# Mutating a nanobody against a ParB/Sulfiredoxin domain protein, step by step

The target is a ParB/Sulfiredoxin domain-containing protein from the Terrabacteria group, and the binder is a nanobody of 118 residues. The structures here are computed, and so are the effects on binding; none has been measured, and any could be mistaken.

Target sequence: MNVKRVNNYLDPRFERGILMQHGGYIIDDEFPCKFLIINKHEAIVDYHDYSNIEEIIDEFRFYSRHITIFYDVNNNLLKEYDEVLLDKVKINELQPSQFFVDESKVDAISTWARKEDDFIIPVIKINNEIIILDGHTRLYLANQLGINEIFIYEDSVDDYISYFVQEAKRRGIDSVKALKVLPHASYFEKWLGFCNEYFNQ

Starting nanobody sequence: EVQLVESGGGLVQPGGSLRLSCTASGMISRIKEMGWYRQAPGNQRELAATISKFGSANYADSVKGRFTISRDKNTVYLQMNSLKPEDTAVYYCHLRARGFSGLEFHYWGQGTQVTVSS

Predicted starting complex, target first:
Amino acid sequence: MNVKRVNNYLDPRFERGILMQHGGYIIDDEFPCKFLIINKHEAIVDYHDYSNIEEIIDEFRFYSRHITIFYDVNNNLLKEYDEVLLDKVKINELQPSQFFVDESKVDAISTWARKEDDFIIPVIKINNEIIILDGHTRLYLANQLGINEIFIYEDSVDDYISYFVQEAKRRGIDSVKALKVLPHASYFEKWLGFCNEYFNQ
Amino acid sequence: EVQLVESGGGLVQPGGSLRLSCTASGMISRIKEMGWYRQAPGNQRELAATISKFGSANYADSVKGRFTISRDKNTVYLQMNSLKPEDTAVYYCHLRARGFSGLEFHYWGQGTQVTVSS
């Protein structure tokens, strides 16, 4: 089974609110699956009648592990996971693990940005630092909007994160404010170049 | 640093069996898929079998019914039965893992030779 997240905020197969929360998925290049986040911990799943909904939910939870309770459109419980605790923190306390933000994503998100409750960020805590695992573009926008506090939850990550953080610091990227905005093509080229250097690809 | 260590290759007669194993070492928190690819002389590397995090297996048509892939945590196995001369190749262990921000990591073993010859 092929499960792909839709990253185009203008995809006509999905409502805008679904795409804004990264809840749009295509199964086997054909069937849409939609996650509607209804609060900080719960989502409704609108899916084609597949036998392996657990694999689809796992793909969604990679980006949204704090969502732990899933219902179908008829409010039947599909899956429940262990509780994930949220903390409220200041954006200026966060250490990036990337260097760039994609200008086209910043522009797209800026038309839908809401409130501090829309920013729930996976982190890892290492040596008294709170390291951003995902959501650099959203945090950049939140900072530009004057939103000073957001929610975090702790997640797990492979050992590459320490190297990425060291490289961010070497480049002077020690805060969300220091992230560098690039045009989409330049962002893709420079991000791919960095990843290839690390993995020798 | 992630490393994949393969074993179980060798020389076998047609109709014989071999069992390959591959163990991933290093910090790998988000394994999505493990599997085996093979490359015969003069050919491109091709899929033989994969197994997902949830135990869903996928096989190339040329090995269906003869090969069985299985997984125990960070170790993947390929049971190869009814081996044919055309199965002669270097078999590479492959691991696909997810990082954040759209990152996808591919790790490869050094390869283990399988030779099917009378």

Residues are numbered sequentially along each chain, not by an antibody scheme. The site on the target has two characters. One is acidic: E55, D58, E59 and D159 on helices, with D155 and D158 on a loop. The other is greasy and aromatic: F62, Y160, F164, C195 and F199. In the starting nanobody, CDR1 (R30, K32) and CDR2 (K53, F54) face mostly the acids, while CDR3 (R98 to F105) reaches across F62 to the greasy part. Each step below mutates the best design so far, called the baseline.

1. The mutation is R30S, in CDR1. It is predicted to weaken binding, so the baseline stays. In the baseline, R30 forms a salt bridge with the target's D155, hydrogen-bonds to the backbone of S156 and lies against F62, though R65 nearby carries the same charge. The model gives no reliable placement for S30. Serine is short and uncharged, so losing the salt bridge is a likely reason.

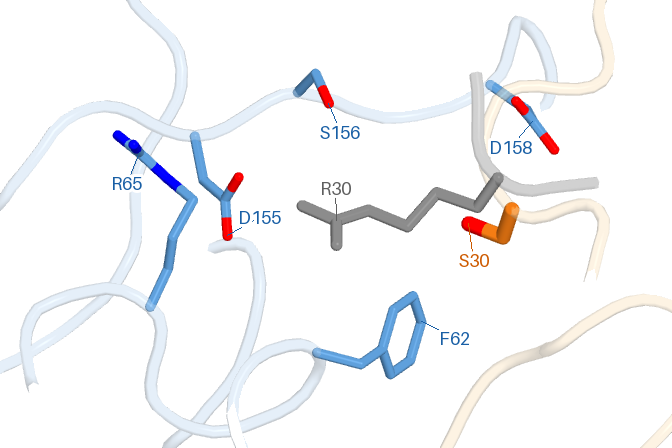
R30S in CDR1, with the old side chain in gray, the new one in orange and target residues F62, R65, D155, S156 and D158 in blue. These views use one predicted model apiece and draw its polar contacts as dashes; the discussion ignores those that don't recur across predictions.

2. The mutations are S101K and Y107F, both in CDR3. Given this pair, the model would expect binding that is diminished, and the baseline is kept. S101 hydrogen-bonds to the target's Q98, while Y107 has no steady contact. Neither new side chain is placed with confidence, so the contacts don't explain the result or say which mutation matters more.

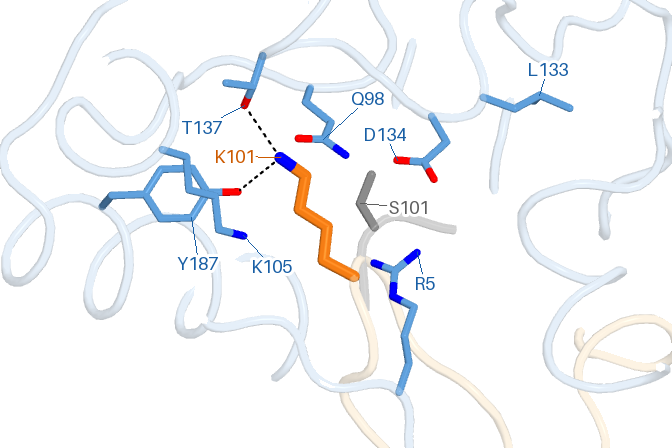
S101K in CDR3, near target residues R5, Q98, K105, L133, D134, T137 and Y187.

3. The mutations are F100A and F105S, again in CDR3. The double variant is predicted to bind less strongly, and the baseline is unchanged. F100 packs against the target's F62, L133, D134, D155 and V157, and F105 against Y160 and F199. The new contacts can't be read reliably, but both replacements are much smaller, so lost aromatic packing is a fair inference. The two effects can't be separated.

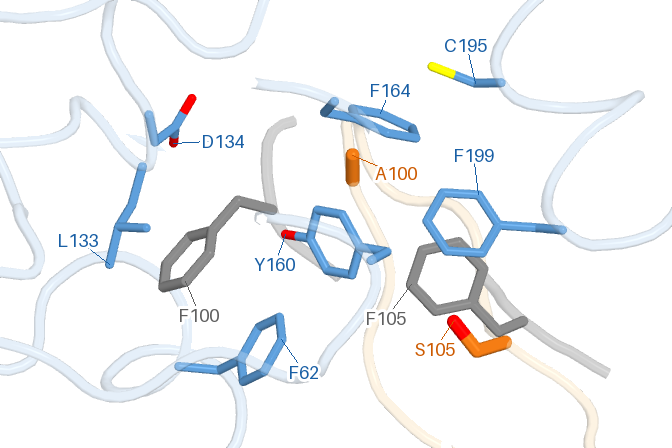
F100A and F105S in CDR3, near target residues F62, L133, D134, Y160, F164, C195 and F199.

4. The mutations are R98V and S101F. Together they are predicted to have almost no effect on binding, and the baseline is retained. R98 has a salt bridge with the target's E59, a hydrogen bond to Y63 and packing on F62; V98 keeps only the packing. F101 gives up the hydrogen bond to Q98 but packs on S97, Q98, Y160, I161, F164 and W191. Perhaps the new greasy contact offsets the lost charge pairing.

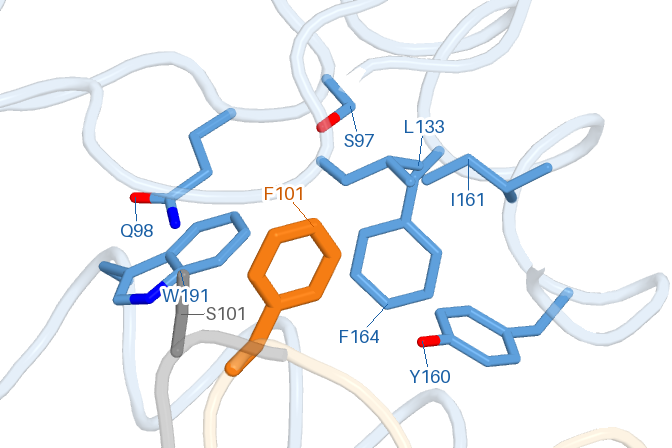
S101F in CDR3, near target residues S97, Q98, L133, Y160, I161, F164 and W191.

5. The mutations are F54W in CDR2, with F100Y and L103Y in CDR3. Given all three, the model would expect binding that is diminished, so none is carried forward. F54 rests on the target's E55 and D58, F100 on the patch around F62 and L133, and L103 on Y160, F164 and C195. The new positions are uncertain. All three replacements are larger, which may crowd a surface already filled, but no single one can be blamed.

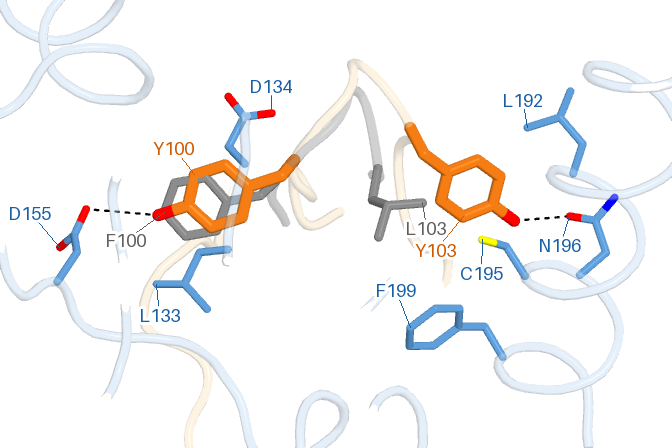
F100Y and L103Y in CDR3, near target residues L133, D134, D155, L192, C195, N196 and F199.

6. The mutations are F100G and Y107H. This variant is expected to bind less strongly, and the baseline stands. Glycine has no side chain to replace F100's packing on the target's F62, L133 and V157, which may be the cost. Y107 had no steady contact to lose, but H107 isn't confidently modelled either, so its share remains open.

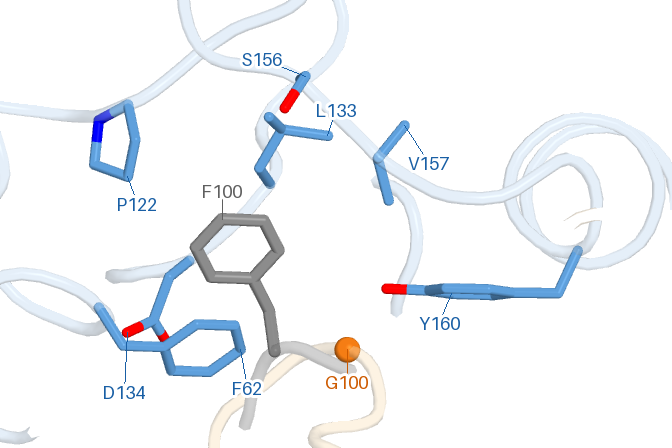
F100G in CDR3, near target residues F62, P122, L133, D134, S156, V157 and Y160.

7. The mutations are R98Y and S101Y. Together they are predicted to weaken binding greatly, and the baseline is kept. Tyrosine is neutral, so it can't replace R98's salt bridge with the target's E59. Yet V98 in step 4 lost that bridge too, at almost no predicted cost, so this can't be the whole story. The model places neither tyrosine reliably, and the cause stays unclear.

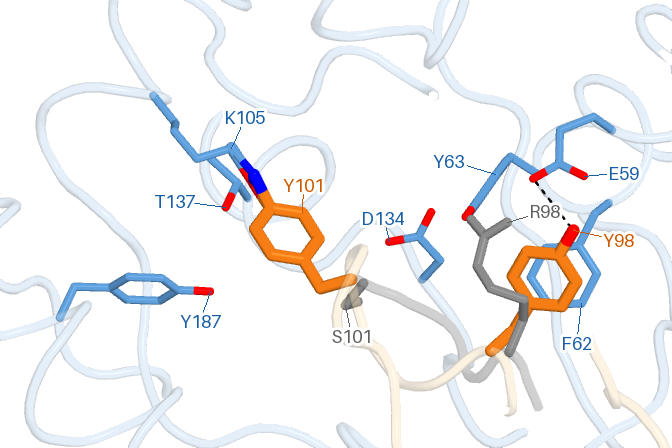
R98Y and S101Y in CDR3, near target residues E59, F62, Y63, K105, D134, T137 and Y187.

8. The mutations are I28V in CDR1 and L103T in CDR3. Given this pair, the model would expect binding that is diminished, and the baseline doesn't change. I28 makes only slight contact with the target's D158, whereas L103 packs on Y160, F164 and C195. Threonine is smaller and more polar than leucine, so weaker greasy packing is plausible, though the new contacts are not resolved and the mutations came together.

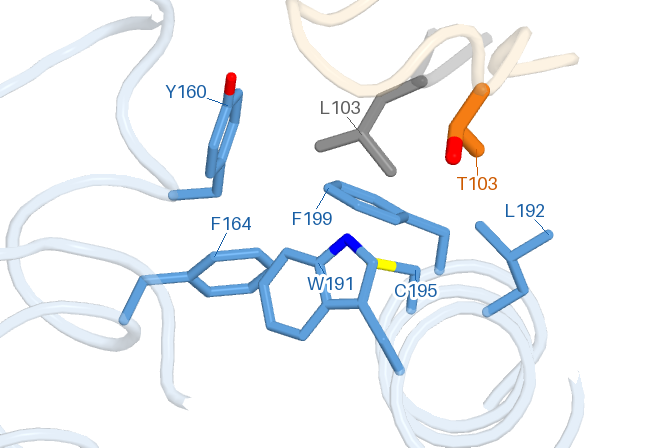
L103T in CDR3, near target residues Y160, F164, W191, L192, C195 and F199.

9. The mutation is R30Y, back at the CDR1 position of step 1. The variant is predicted to bind less strongly, and R30 stays in the baseline. Tyrosine is large and aromatic where serine was small, but both lack the positive charge that pairs with the target's D155. That shared loss is the simplest inference, although Y30's own contacts are uncertain.

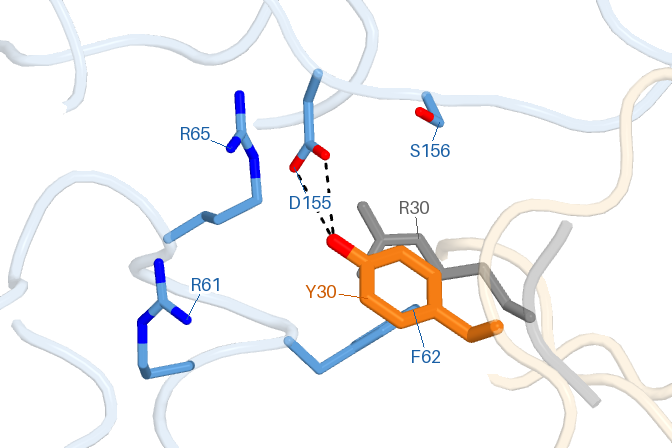
R30Y in CDR1, near target residues R61, F62, R65, D155 and S156.

10. The mutation is F54R, in CDR2. It is predicted to weaken binding, so F54 remains. On charge alone, arginine might seem suited to the target's E55 and D58, on which F54 packs. The model doesn't settle on a position for R54, so the contacts don't show why the swap fails to pay.

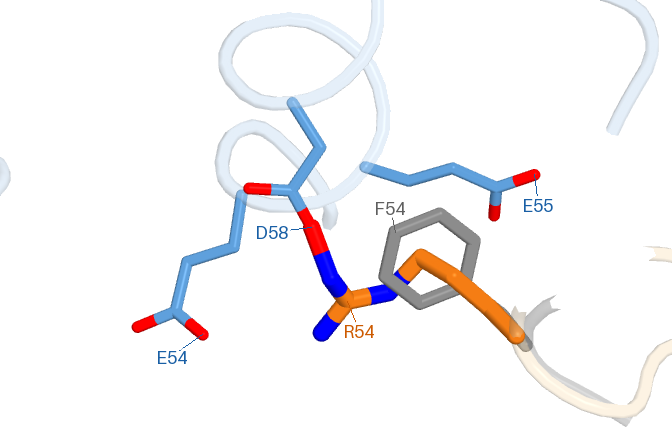
F54R in CDR2, near target residues E54, E55 and D58.

11. The mutations are G99T and S101Y, in CDR3. Given both, the model would expect binding that is improved, and the pair becomes the new baseline. G99 hardly met the target; T99 packs on Y160 and F199. Y101 hydrogen-bonds to S97, side chain and backbone, and packs on Q98, Y160, F164, W191, C195 and F199. K32 loses its salt bridge with E59, but the added packing probably outweighs that. The two mutations' shares can't be told apart.

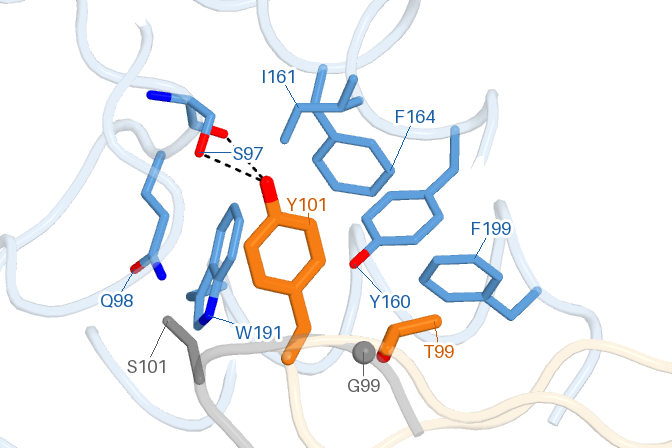
G99T and S101Y in CDR3, near target residues S97, Q98, Y160, I161, F164, W191 and F199.

12. The mutations are S29Y in CDR1, with R98T and Y101S in CDR3. This variant is expected to bind far less strongly, and the baseline of step 11 stays. Y29 gains contacts with the target's Y160 and F199, but T98 loses the salt bridge with E59 and S101 loses Y101's broad packing. The whole nanobody also shifts, and K53 lets go of D58. Lost charge pairing and packing together may explain the drop, with no single mutation at fault.

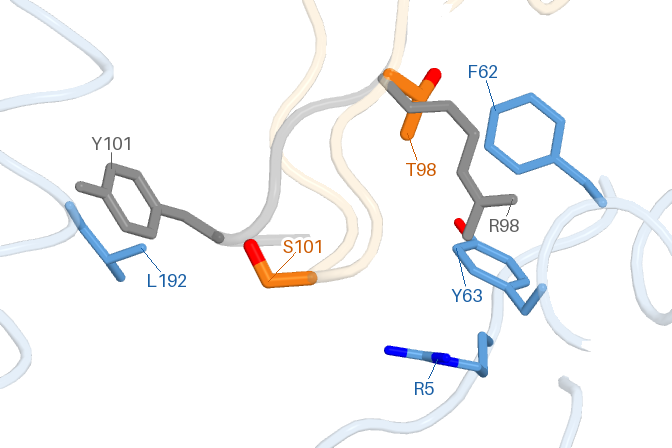
R98T and Y101S in CDR3, with the old binder laid onto the new pose, near target residues R5, F62, Y63 and L192.

13. The mutations are K53R in CDR2, with F100K and Y101S in CDR3. Together they are predicted to improve binding, and all three enter the baseline. R53 forms salt bridges with the target's D58 and E59, where K53 reached only D58. K100 gives up much of F100's packing but keeps F62, hydrogen-bonds to its backbone and pairs with D155. S101 drops Y101's wide contacts and touches D134. The pose shifts as well, and R30 no longer pairs with D155. Better charge matching with the acids is a reasonable inference, for the set as a whole.

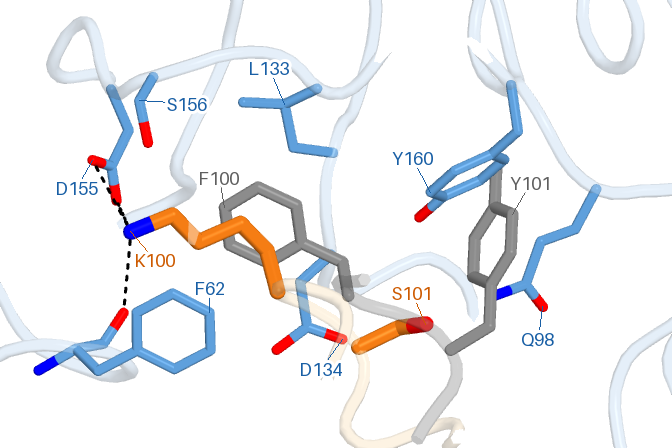
F100K and Y101S in CDR3, near target residues F62, Q98, L133, D134, D155, S156 and Y160.

14. The mutation is R30S, the same as in step 1 but on a different baseline. Given R30S here, the model would expect binding that is improved, and S30 is carried forward. R30 had salt bridges with the target's D58 and E59 and packed on F62. S30 instead hydrogen-bonds to D158 through both backbone and side chain, and K32 gains a hydrogen bond to the backbone of V3. With R53 and K100 already facing the acids, a third positive charge may be less needed.

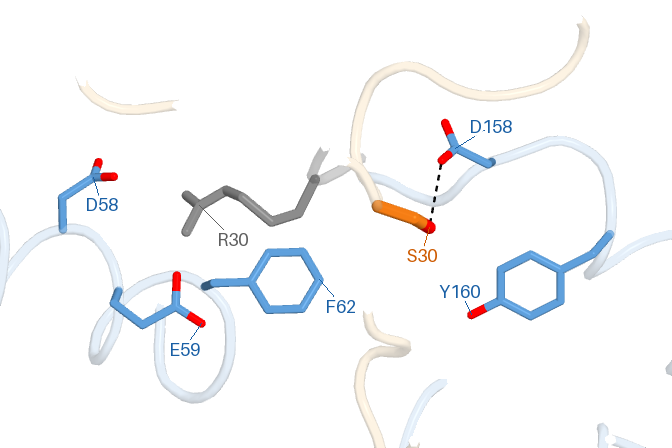
R30S in CDR1 on the later baseline, near target residues D58, E59, F62, D158 and Y160.

15. The mutation is K100R, in CDR3. The variant is predicted to bind far less strongly, so K100 stays. R100 keeps the salt bridge with the target's D155 and the packing on F62, and even adds contacts with D134 and the backbone of S156. Meanwhile, I28, S29 and S30 all lose their backbone hydrogen bonds to D158. The bulkier arginine may disturb how CDR1 sits, so equal charge doesn't mean equal fit.

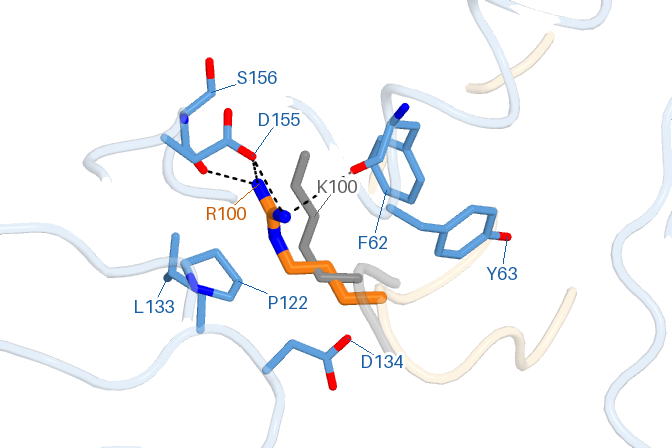
K100R in CDR3, near target residues F62, Y63, P122, L133, D134, D155 and S156.

The best design overall is the one from step 14. It differs from the start by R30S, K53R, G99T and F100K, and is predicted to bind far more strongly.

Final nanobody sequence: EVQLVESGGGLVQPGGSLRLSCTASGMISSIKEMGWYRQAPGNQRELAATISRFGSANYADSVKGRFTISRDKNTVYLQMNSLKPEDTAVYYCHLRARTKSGLEFHYWGQGTQVTVSS

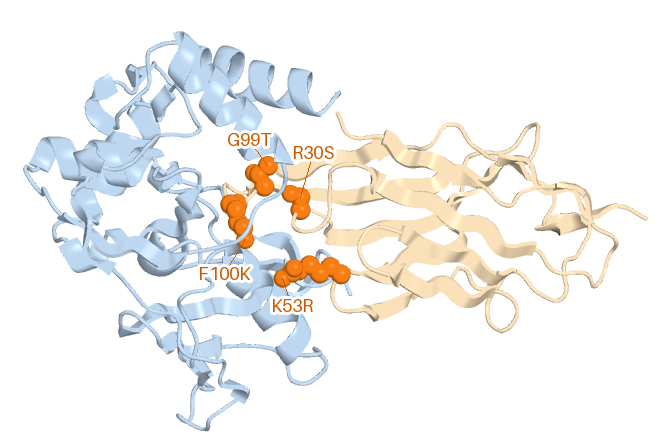
The whole final complex, with the target in pale blue, the binder in pale orange and the side chains that differ from the start as orange spheres.

What does this target want from a binder? The predictions favor positive charge placed precisely against its acids: R53 toward D58, K100 toward D155 and R98 toward E59. At position 100, lysine is favored only as part of a set, but arginine in its place is strongly disfavored. Position 98 is less certain, since valine came out about even alongside S101F, while tyrosine and threonine appeared only in combinations predicted to be much weaker.

CDR1 should lie close to D158, with small S29 and S30 hydrogen-bonding there. Position 30 depends on its surroundings: arginine is favored in the starting design, serine once R53 and K100 are present. In CDR2, F54 is best left alone, as arginine is disfavored and tryptophan appeared only in a set predicted to be weaker.

The greasy patch around Y160, C195 and F199 suits T99, L103 and F105; changes at 103 and 105 came only in combinations predicted to be weaker. Position 101 follows its neighbors, with tyrosine and serine each appearing in designs predicted to be stronger and weaker. Above all, avoid assuming that more contacts, or a matching charge, will be enough, and retest a mutation when the residues around it change.